User: The target is a MarR family winged helix-turn-helix transcriptional regulator from Rhodobacterales.

Target sequence: MKNDAQKTSLEFAPPHLDSAELNVFLGYHLKRTFNAIHANLMNTLREFDLRMVTYSALVVIRGHRGLRQAELAEALGIDRGNAVAIVDELEQRALITRGRHPDDRRSYALSLTEEGERLCAAALQADRECEARILQGVGADRLAELFEDLRRIEVAALSELQSD

Starting minibinder: MTKEEREKRIKELKRLRNALDNEEFENWMGQSSHGALFNLYAKKLGGKVSEEAKKSYEKTFKGYGKILIKLAKEIEKVTKEIKKLEAME

Structure prediction before any mutation:
Amino acid sequence: MKNDAQKTSLEFAPPHLDSAELNVFLGYHLKRTFNAIHANLMNTLREFDLRMVTYSALVVIRGHRGLRQAELAEALGIDRGNAVAIVDELEQRALITRGRHPDDRRSYALSLTEEGERLCAAALQADRECEARILQGVGADRLAELFEDLRRIEVAALSELQSD
Amino acid sequence: MTKEEREKRIKELKRLRNALDNEEFENWMGQSSHGALFNLYAKKLGGKVSEEAKKSYEKTFKGYGKILIKLAKEIEKVTKEIKKLEAME
């Protein structure tokens, strides 16, 4: 099916309403673009029985062997109780192990199991392939410029919040 | 349950799961950004944040957490039902 950006934009607009005045605002476009990309990733992750937060947890644990549960909570920006729930779910699926931290016996040290590593690597690959298909029409140099501009905009927007 | 009824129910449950997944993500981002914004606020004040502000922040932060727990359980329940129906012949 041929995806026309103009048709896609019209599909997201309410019927019988002209959204031309909203179309000049960056935030409107960013939210709509994110929603479309995110929906594709959620569909992809379902093949692995992963939710966005459990997928993100696996990725973080993969990058930090021996990570404490409190550090996972911090990395994901979630409450400690939420991190415990995620860890319980992933352990019940045999995707992670928790051992006793050698320096703090009351802390868990998190690691991926062999199955967890295999599943996380496959999910990451599927994620990259999904995003590559979406970005097919955008060249690498243009993507690099876009990422830099988005970072600059984010910094500026955060600065505006601090000024008041 | 007929094949047609099963297929209709699966579609309904998948639509519900999509909505729950979206809600989970939005509440996760809400909790994360609330924490990040509070940290910026506290840093601006040199760590001199009133107890009222700390309590208000913690109430909201934990409120997101309670919603996230509920959503995760609902998503699991819906996912199990989908898989059960898909396994029927």

Model: All structures and binding effects here are predictions from modelled interfaces, not measurements.

User: Does the binder mutant with Q31A and L68Q bind more tightly or more loosely than the starting design?

Model: More loosely, by prediction, so the start remains the baseline. Gln31, on the binder's first helix, packs on the target's Ile78 and hydrogen-bonds to its Asn82 and Asp79 backbone. Alanine can do none of this and only grazes the target's Gly77. Gln68, on the second helix, touches target Asn82 more than leucine does, but apparently cannot compensate.

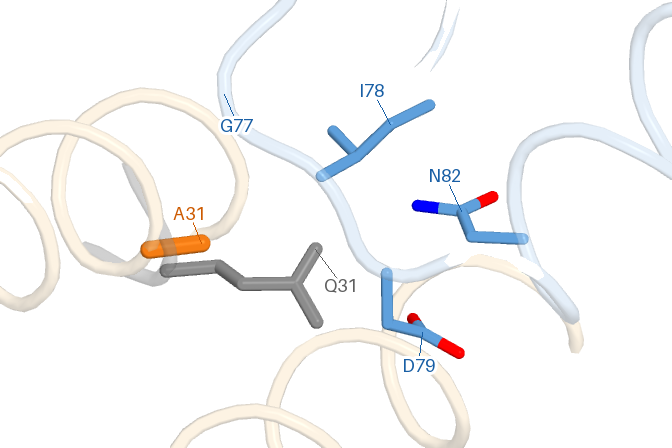
Q31A beside target Gly77, Ile78, Asp79 and Asn82, with the old side chain gray, the new one orange and target residues blue. Throughout, dashed lines are the polar contacts of just the one model drawn; only those that persist from model to model count as bonds in the text.

User: Say we engineer in G35H and A72M. Gain, loss, or no real change?

Model: A predicted gain, and this mutant becomes the baseline. Gly35 has no steady contact, whereas histidine packs against and hydrogen-bonds to the target's Glu74. Ala72 only brushes the target's Arg51, while the longer, nonpolar methionine reaches its Ala85 and Ile86. Either addition could be responsible.

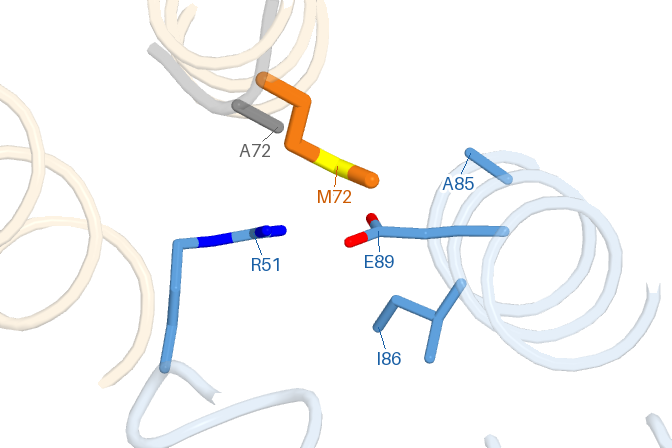
A72M with target Arg51, Ala85, Ile86 and Glu89.

User: Do S33T and E76L weaken or strengthen binding?

Model: Neither; predicted binding is steady, and the baseline stays. Binder position 33 makes no lasting contact as serine or threonine. Leu76 packs on the target's Glu89, a contact the glutamate lacks, but the binder's Met72 slips off target Ala85, perhaps cancelling any benefit.

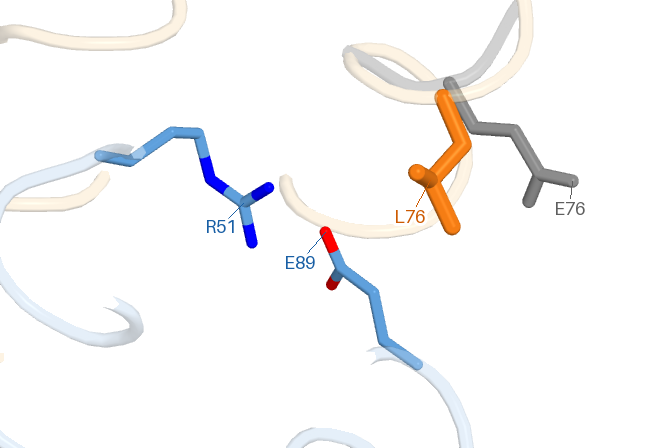
E76L with target Arg51 and Glu89.

User: Is binding tighter or looser with E24L, W28M and I69W?

Model: Far looser in the model. The binder's Leu24 touches target Val53 but cannot replace glutamate's salt bridge to target Arg51. Trp28 spreads across the target's Met52, Val53, Ser56, Leu76 and Ile78 and hydrogen-bonds to the Leu76 backbone; the smaller methionine keeps only the packing on Val53 and Leu76. Those losses probably outweigh the new contacts between binder Trp69 and target Asn82.

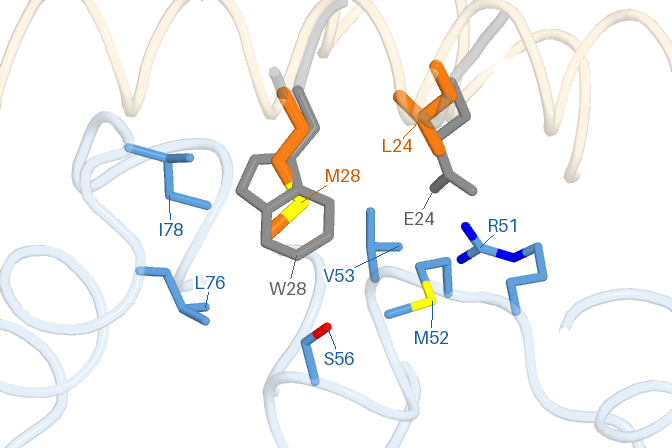
W28M and E24L with target Arg51, Met52, Val53, Ser56, Leu76 and Ile78.

User: What about E24K with F61V: gain, loss, or no real change?

Model: A large predicted loss, with no reliable placement of the binder. Lysine puts a positive charge where Glu24 pairs with the target's Arg51, so repulsion is plausible. Valine may also be too short to reach the target's Ile78 and Asp79, as Phe61 does.

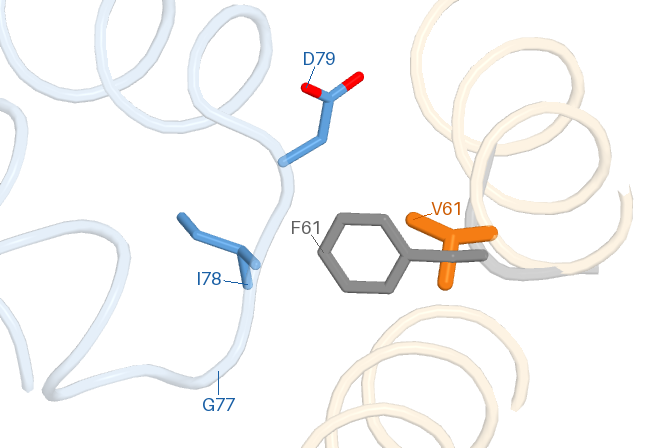
F61V laid onto the baseline's pose, near target Gly77, Ile78 and Asp79.

User: Do S32I and F61H weaken or strengthen binding?

Model: They are predicted to weaken it. The binder's Ser32 hydrogen-bonds to the target backbone at Leu76 and Gly77; isoleucine merely rests on Gly77. His61 gains a hydrogen bond to target Asp79 but gives up phenylalanine's packing on target Ile78. The bond from binder His35 to target Glu74 also disappears.

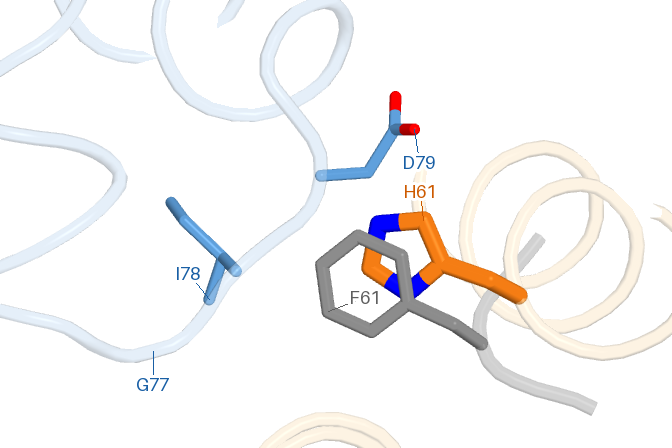
F61H with target Gly77, Ile78 and Asp79.

User: Does the D21P and E24Y mutant bind more tightly or more loosely?

Model: Much more loosely, the prediction says, and its position on the target is uncertain. The mutations remove the acids that pair with the target's Arg46 and Arg51, respectively. Proline may also distort the binder's first helix.

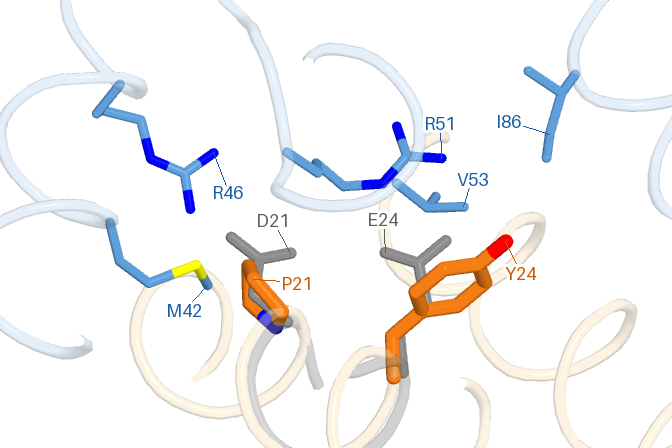
D21P and E24Y laid onto the baseline's pose, near target Met42, Arg46, Arg51 and Val53.

User: Say we combine F61H with M72A. Gain or loss?

Model: A predicted loss. Returning to Ala72 gives up the packing on the target's Ala85 and Ile86. This time His61 packs on target Ile78 and Asp79 and hydrogen-bonds to their backbone, without rescuing the mutant. That fits a useful role for Met72, though histidine may carry its own cost.

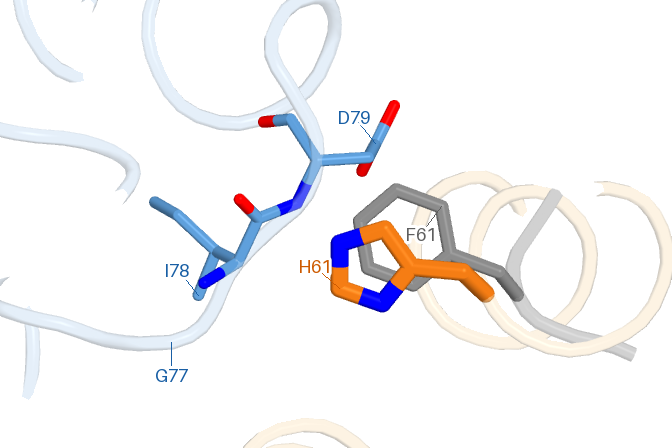
F61H with target Gly77, Ile78 and Asp79.

User: Do S32Y and I75S weaken or strengthen binding?

Model: They weaken predicted binding greatly, leaving no dependable model of the complex. Tyrosine may be too bulky where the binder's Ser32 sits close against the target's Gly77. Serine, meanwhile, lacks the nonpolar bulk that Ile75 lays against the target's Arg51.

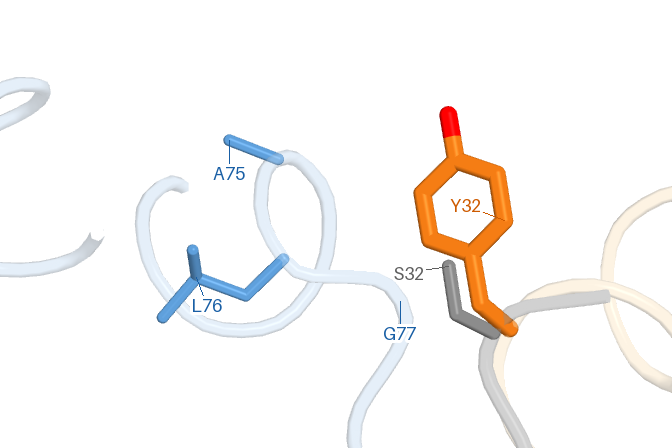
S32Y with target Ala75, Leu76 and Gly77.

User: Is binding tighter or looser with E24D and L68T?

Model: Far looser, as modelled. The binder's Asp24 keeps the salt bridge to target Arg51 but loses glutamate's packing there, while Thr68 touches target Asn82 as leucine does. Binder Asp21 also stops packing on Arg51, and Met72 leaves target Ile86. Side-chain length may matter alongside charge, though these shifts hardly explain so large a drop.

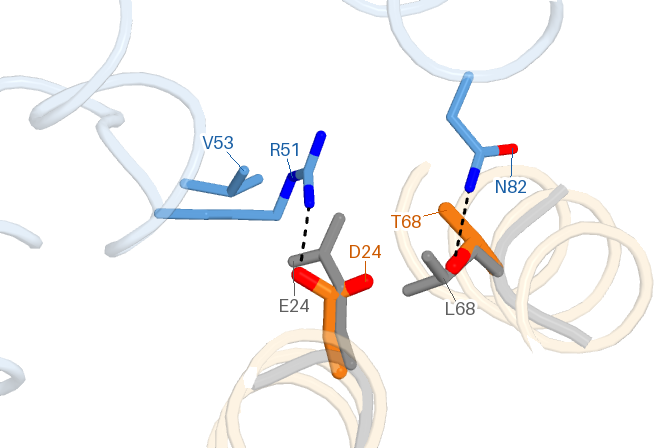
E24D and L68T with target Arg51, Val53 and Asn82.

User: Suppose we introduce Q31H and K44G. Gain, loss, or no real change?

Model: A computed loss. His31 keeps glutamine's contacts with the target's Ile78 and Asp79 backbone but, like alanine, misses the hydrogen bond to its Asn82, which suggests that bond is valuable. Binder position 44 only skims target Gln162 either way, although glycine could destabilize the helix.

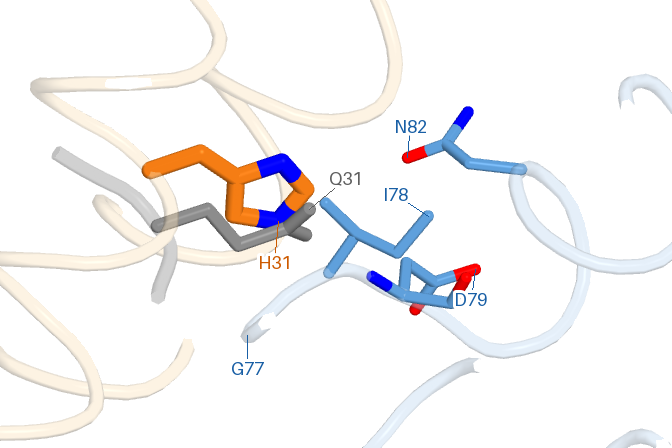
Q31H with target Gly77, Ile78, Asp79 and Asn82.

User: Do N22F and F61Q weaken or strengthen binding?

Model: They weaken it sharply in the prediction. Phe22 packs on the target's Met42, which asparagine hardly reaches. But the polar Gln61 leaves target Ile78 and scarcely meets Asp79, and the binder's Ser32 loses its bond to the target's Leu76 backbone. Lost nonpolar packing at position 61 is a plausible contributor.

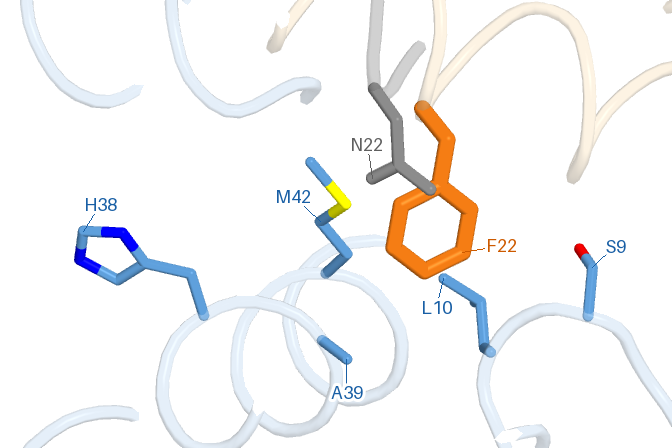
N22F with target Ser9, Leu10, His38, Ala39 and Met42.

User: Does the mutant with E26L, M72F and I75L bind more tightly or more loosely?

Model: Much more loosely, by prediction. Leu26 drops a faint contact with the target's Lys31. Phe72 keeps methionine's packing on target Ala85 and Ile86 and adds Asn82, and Leu75 still meets target Arg51. Yet the binder's Trp28 and Ser32 lose contacts with target Leu76, so the new shapes may shift how the binder sits.

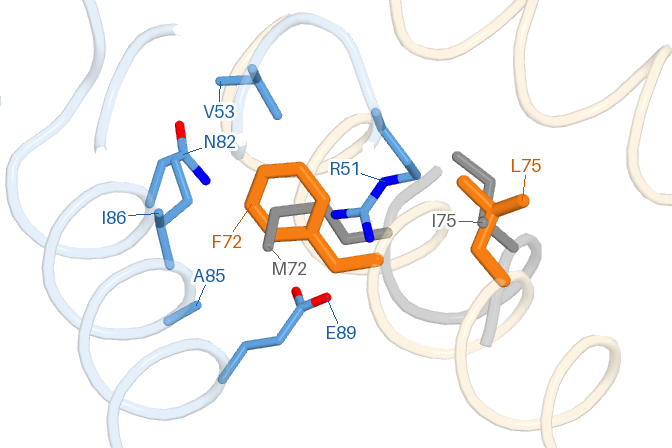
M72F and I75L with target Arg51, Val53, Asn82, Ala85, Ile86 and Glu89.

User: Say we engineer in G30K and L40I. Gain, loss, or no real change?

Model: A predicted gain, giving a new baseline. Ile40 packs on the target's Leu158, whereas Leu40 has no stable partner. Binder position 30 has no steady contact before or after, but lysine favors a helix more than glycine does and might stiffen it. The contributions cannot be separated.

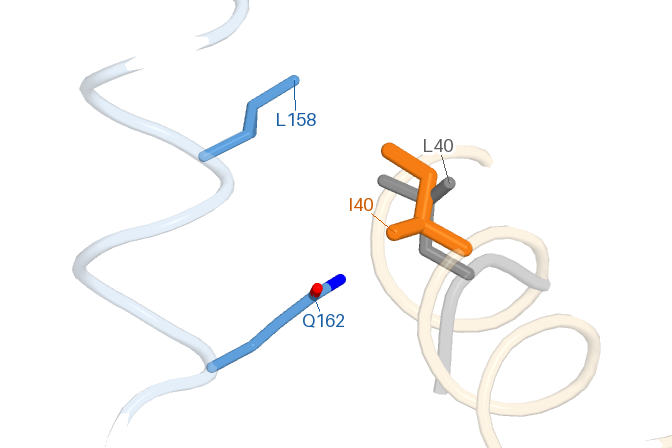
L40I with target Leu158 and Gln162.

User: Do F25I, H35R and L37I weaken or strengthen binding?

Model: They weaken it in the model. Ile25 keeps the target's His38 and Met52 but loses Phe34, which the aromatic ring reaches. Arg35, despite its positive charge, gives up histidine's bond to target Glu74 and bonds to the target's Ile78 backbone instead. Closer packing of Ile37 on target Leu158 and Leu161 apparently falls short of compensating.

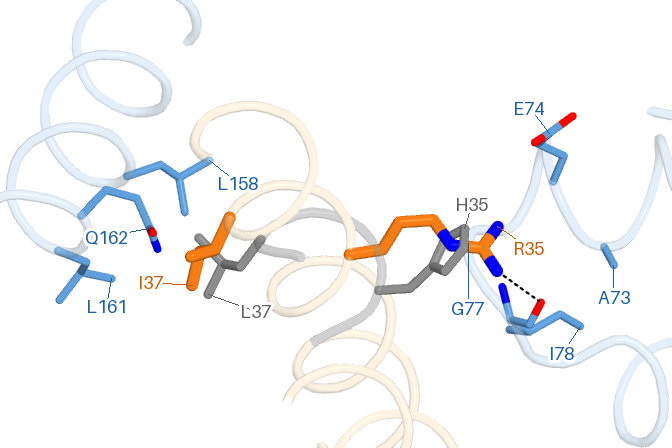
H35R and L37I with target Glu74, Gly77, Ile78, Leu158 and Leu161.

User: Is binding tighter or looser with F25Y, N39K and F61M?

Model: Tighter, by prediction, and all three join the baseline. Tyr25 preserves the ring's packing on the target's Phe34, His38 and Met52. Lys39 forms a salt bridge with target Glu74, which asparagine only grazes. Met61 touches less than phenylalanine but keeps nonpolar contact with target Ile78. Binder Ile40 leaves target Leu158. The salt bridge is an appealing explanation, but no mutant tests it alone.

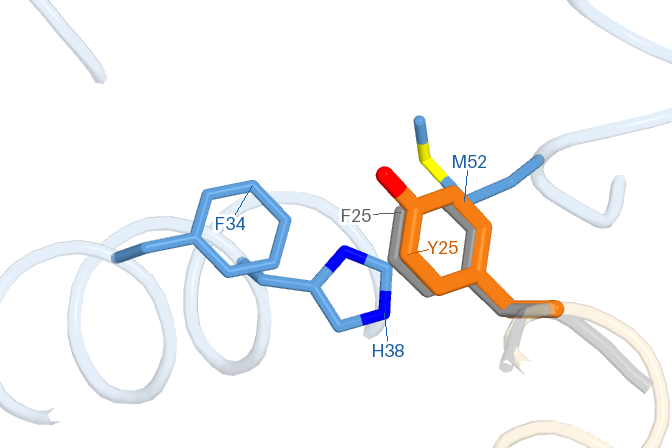
F25Y with target Phe34, His38 and Met52.

User: Suppose we add E24M and S32Y. Gain, loss, or no real change?

Model: A large predicted loss, so neither is kept. The binder's Met24 still packs on target Arg51 but loses glutamate's salt bridge and its contact with target Val53. Tyr32 retains the backbone bond to target Gly77 and adds packing on Leu76, making the missing charge the more visible suspect.

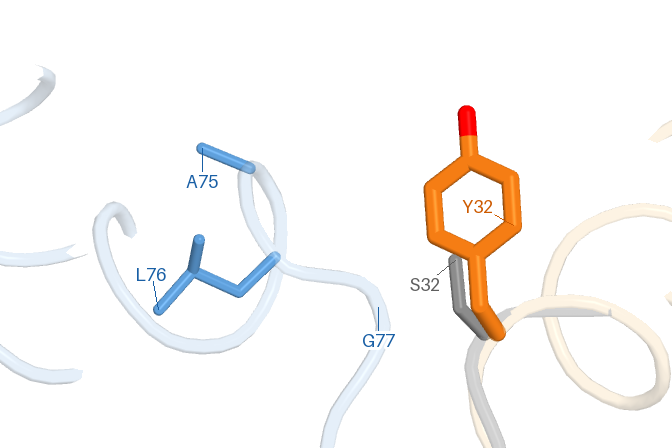
S32Y with target Ala75, Leu76 and Gly77.

User: Which design is best overall?

Model: The one carrying F25Y, G30K, G35H, N39K, L40I, F61M and A72M. It is predicted to bind far better than the start, with a confidently modelled interface.

Its sequence is: MTKEEREKRIKELKRLRNALDNEEYENWMKQSSHHALFKIYAKKLGGKVSEEAKKSYEKTMKGYGKILIKLMKEIEKVTKEIKKLEAME

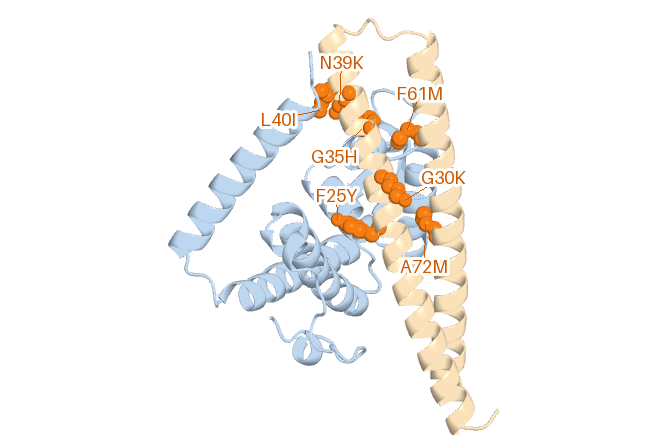
The final complex, with the target pale blue, the binder pale orange and side chains that differ from the start as orange spheres.

User: What does this target want from a binder?

Model: The predictions favor a nonpolar center with matched charges around it, though mutations always come in groups, so each preference is an inference. At the center, the binder's Trp28 covers the target patch around Met52, Val53 and Leu76, and an aromatic ring at position 25 reaches target Phe34 and His38. The binder's Asp21 and Glu24 pair with target Arg46 and Arg51; every mutant replacing Glu24 fares far worse, even with aspartate.

Along the target loop from Gly77 to Asp79, the models favor the binder's small Ser32 and its Gln31, which also bonds to target Asn82. Binder His35 and Lys39 suit the target's acidic Glu74. On the binder's second helix, they favor methionine or phenylalanine at 61 against target Ile78, Met72 against target Ala85 and Ile86, and Ile75 against target Arg51.

They disfavor removing the acids, shrinking Trp28, enlarging Ser32, or making position 61 short or polar. Extra contacts elsewhere, as with Phe22 or Trp69, are not predicted to make up for such losses.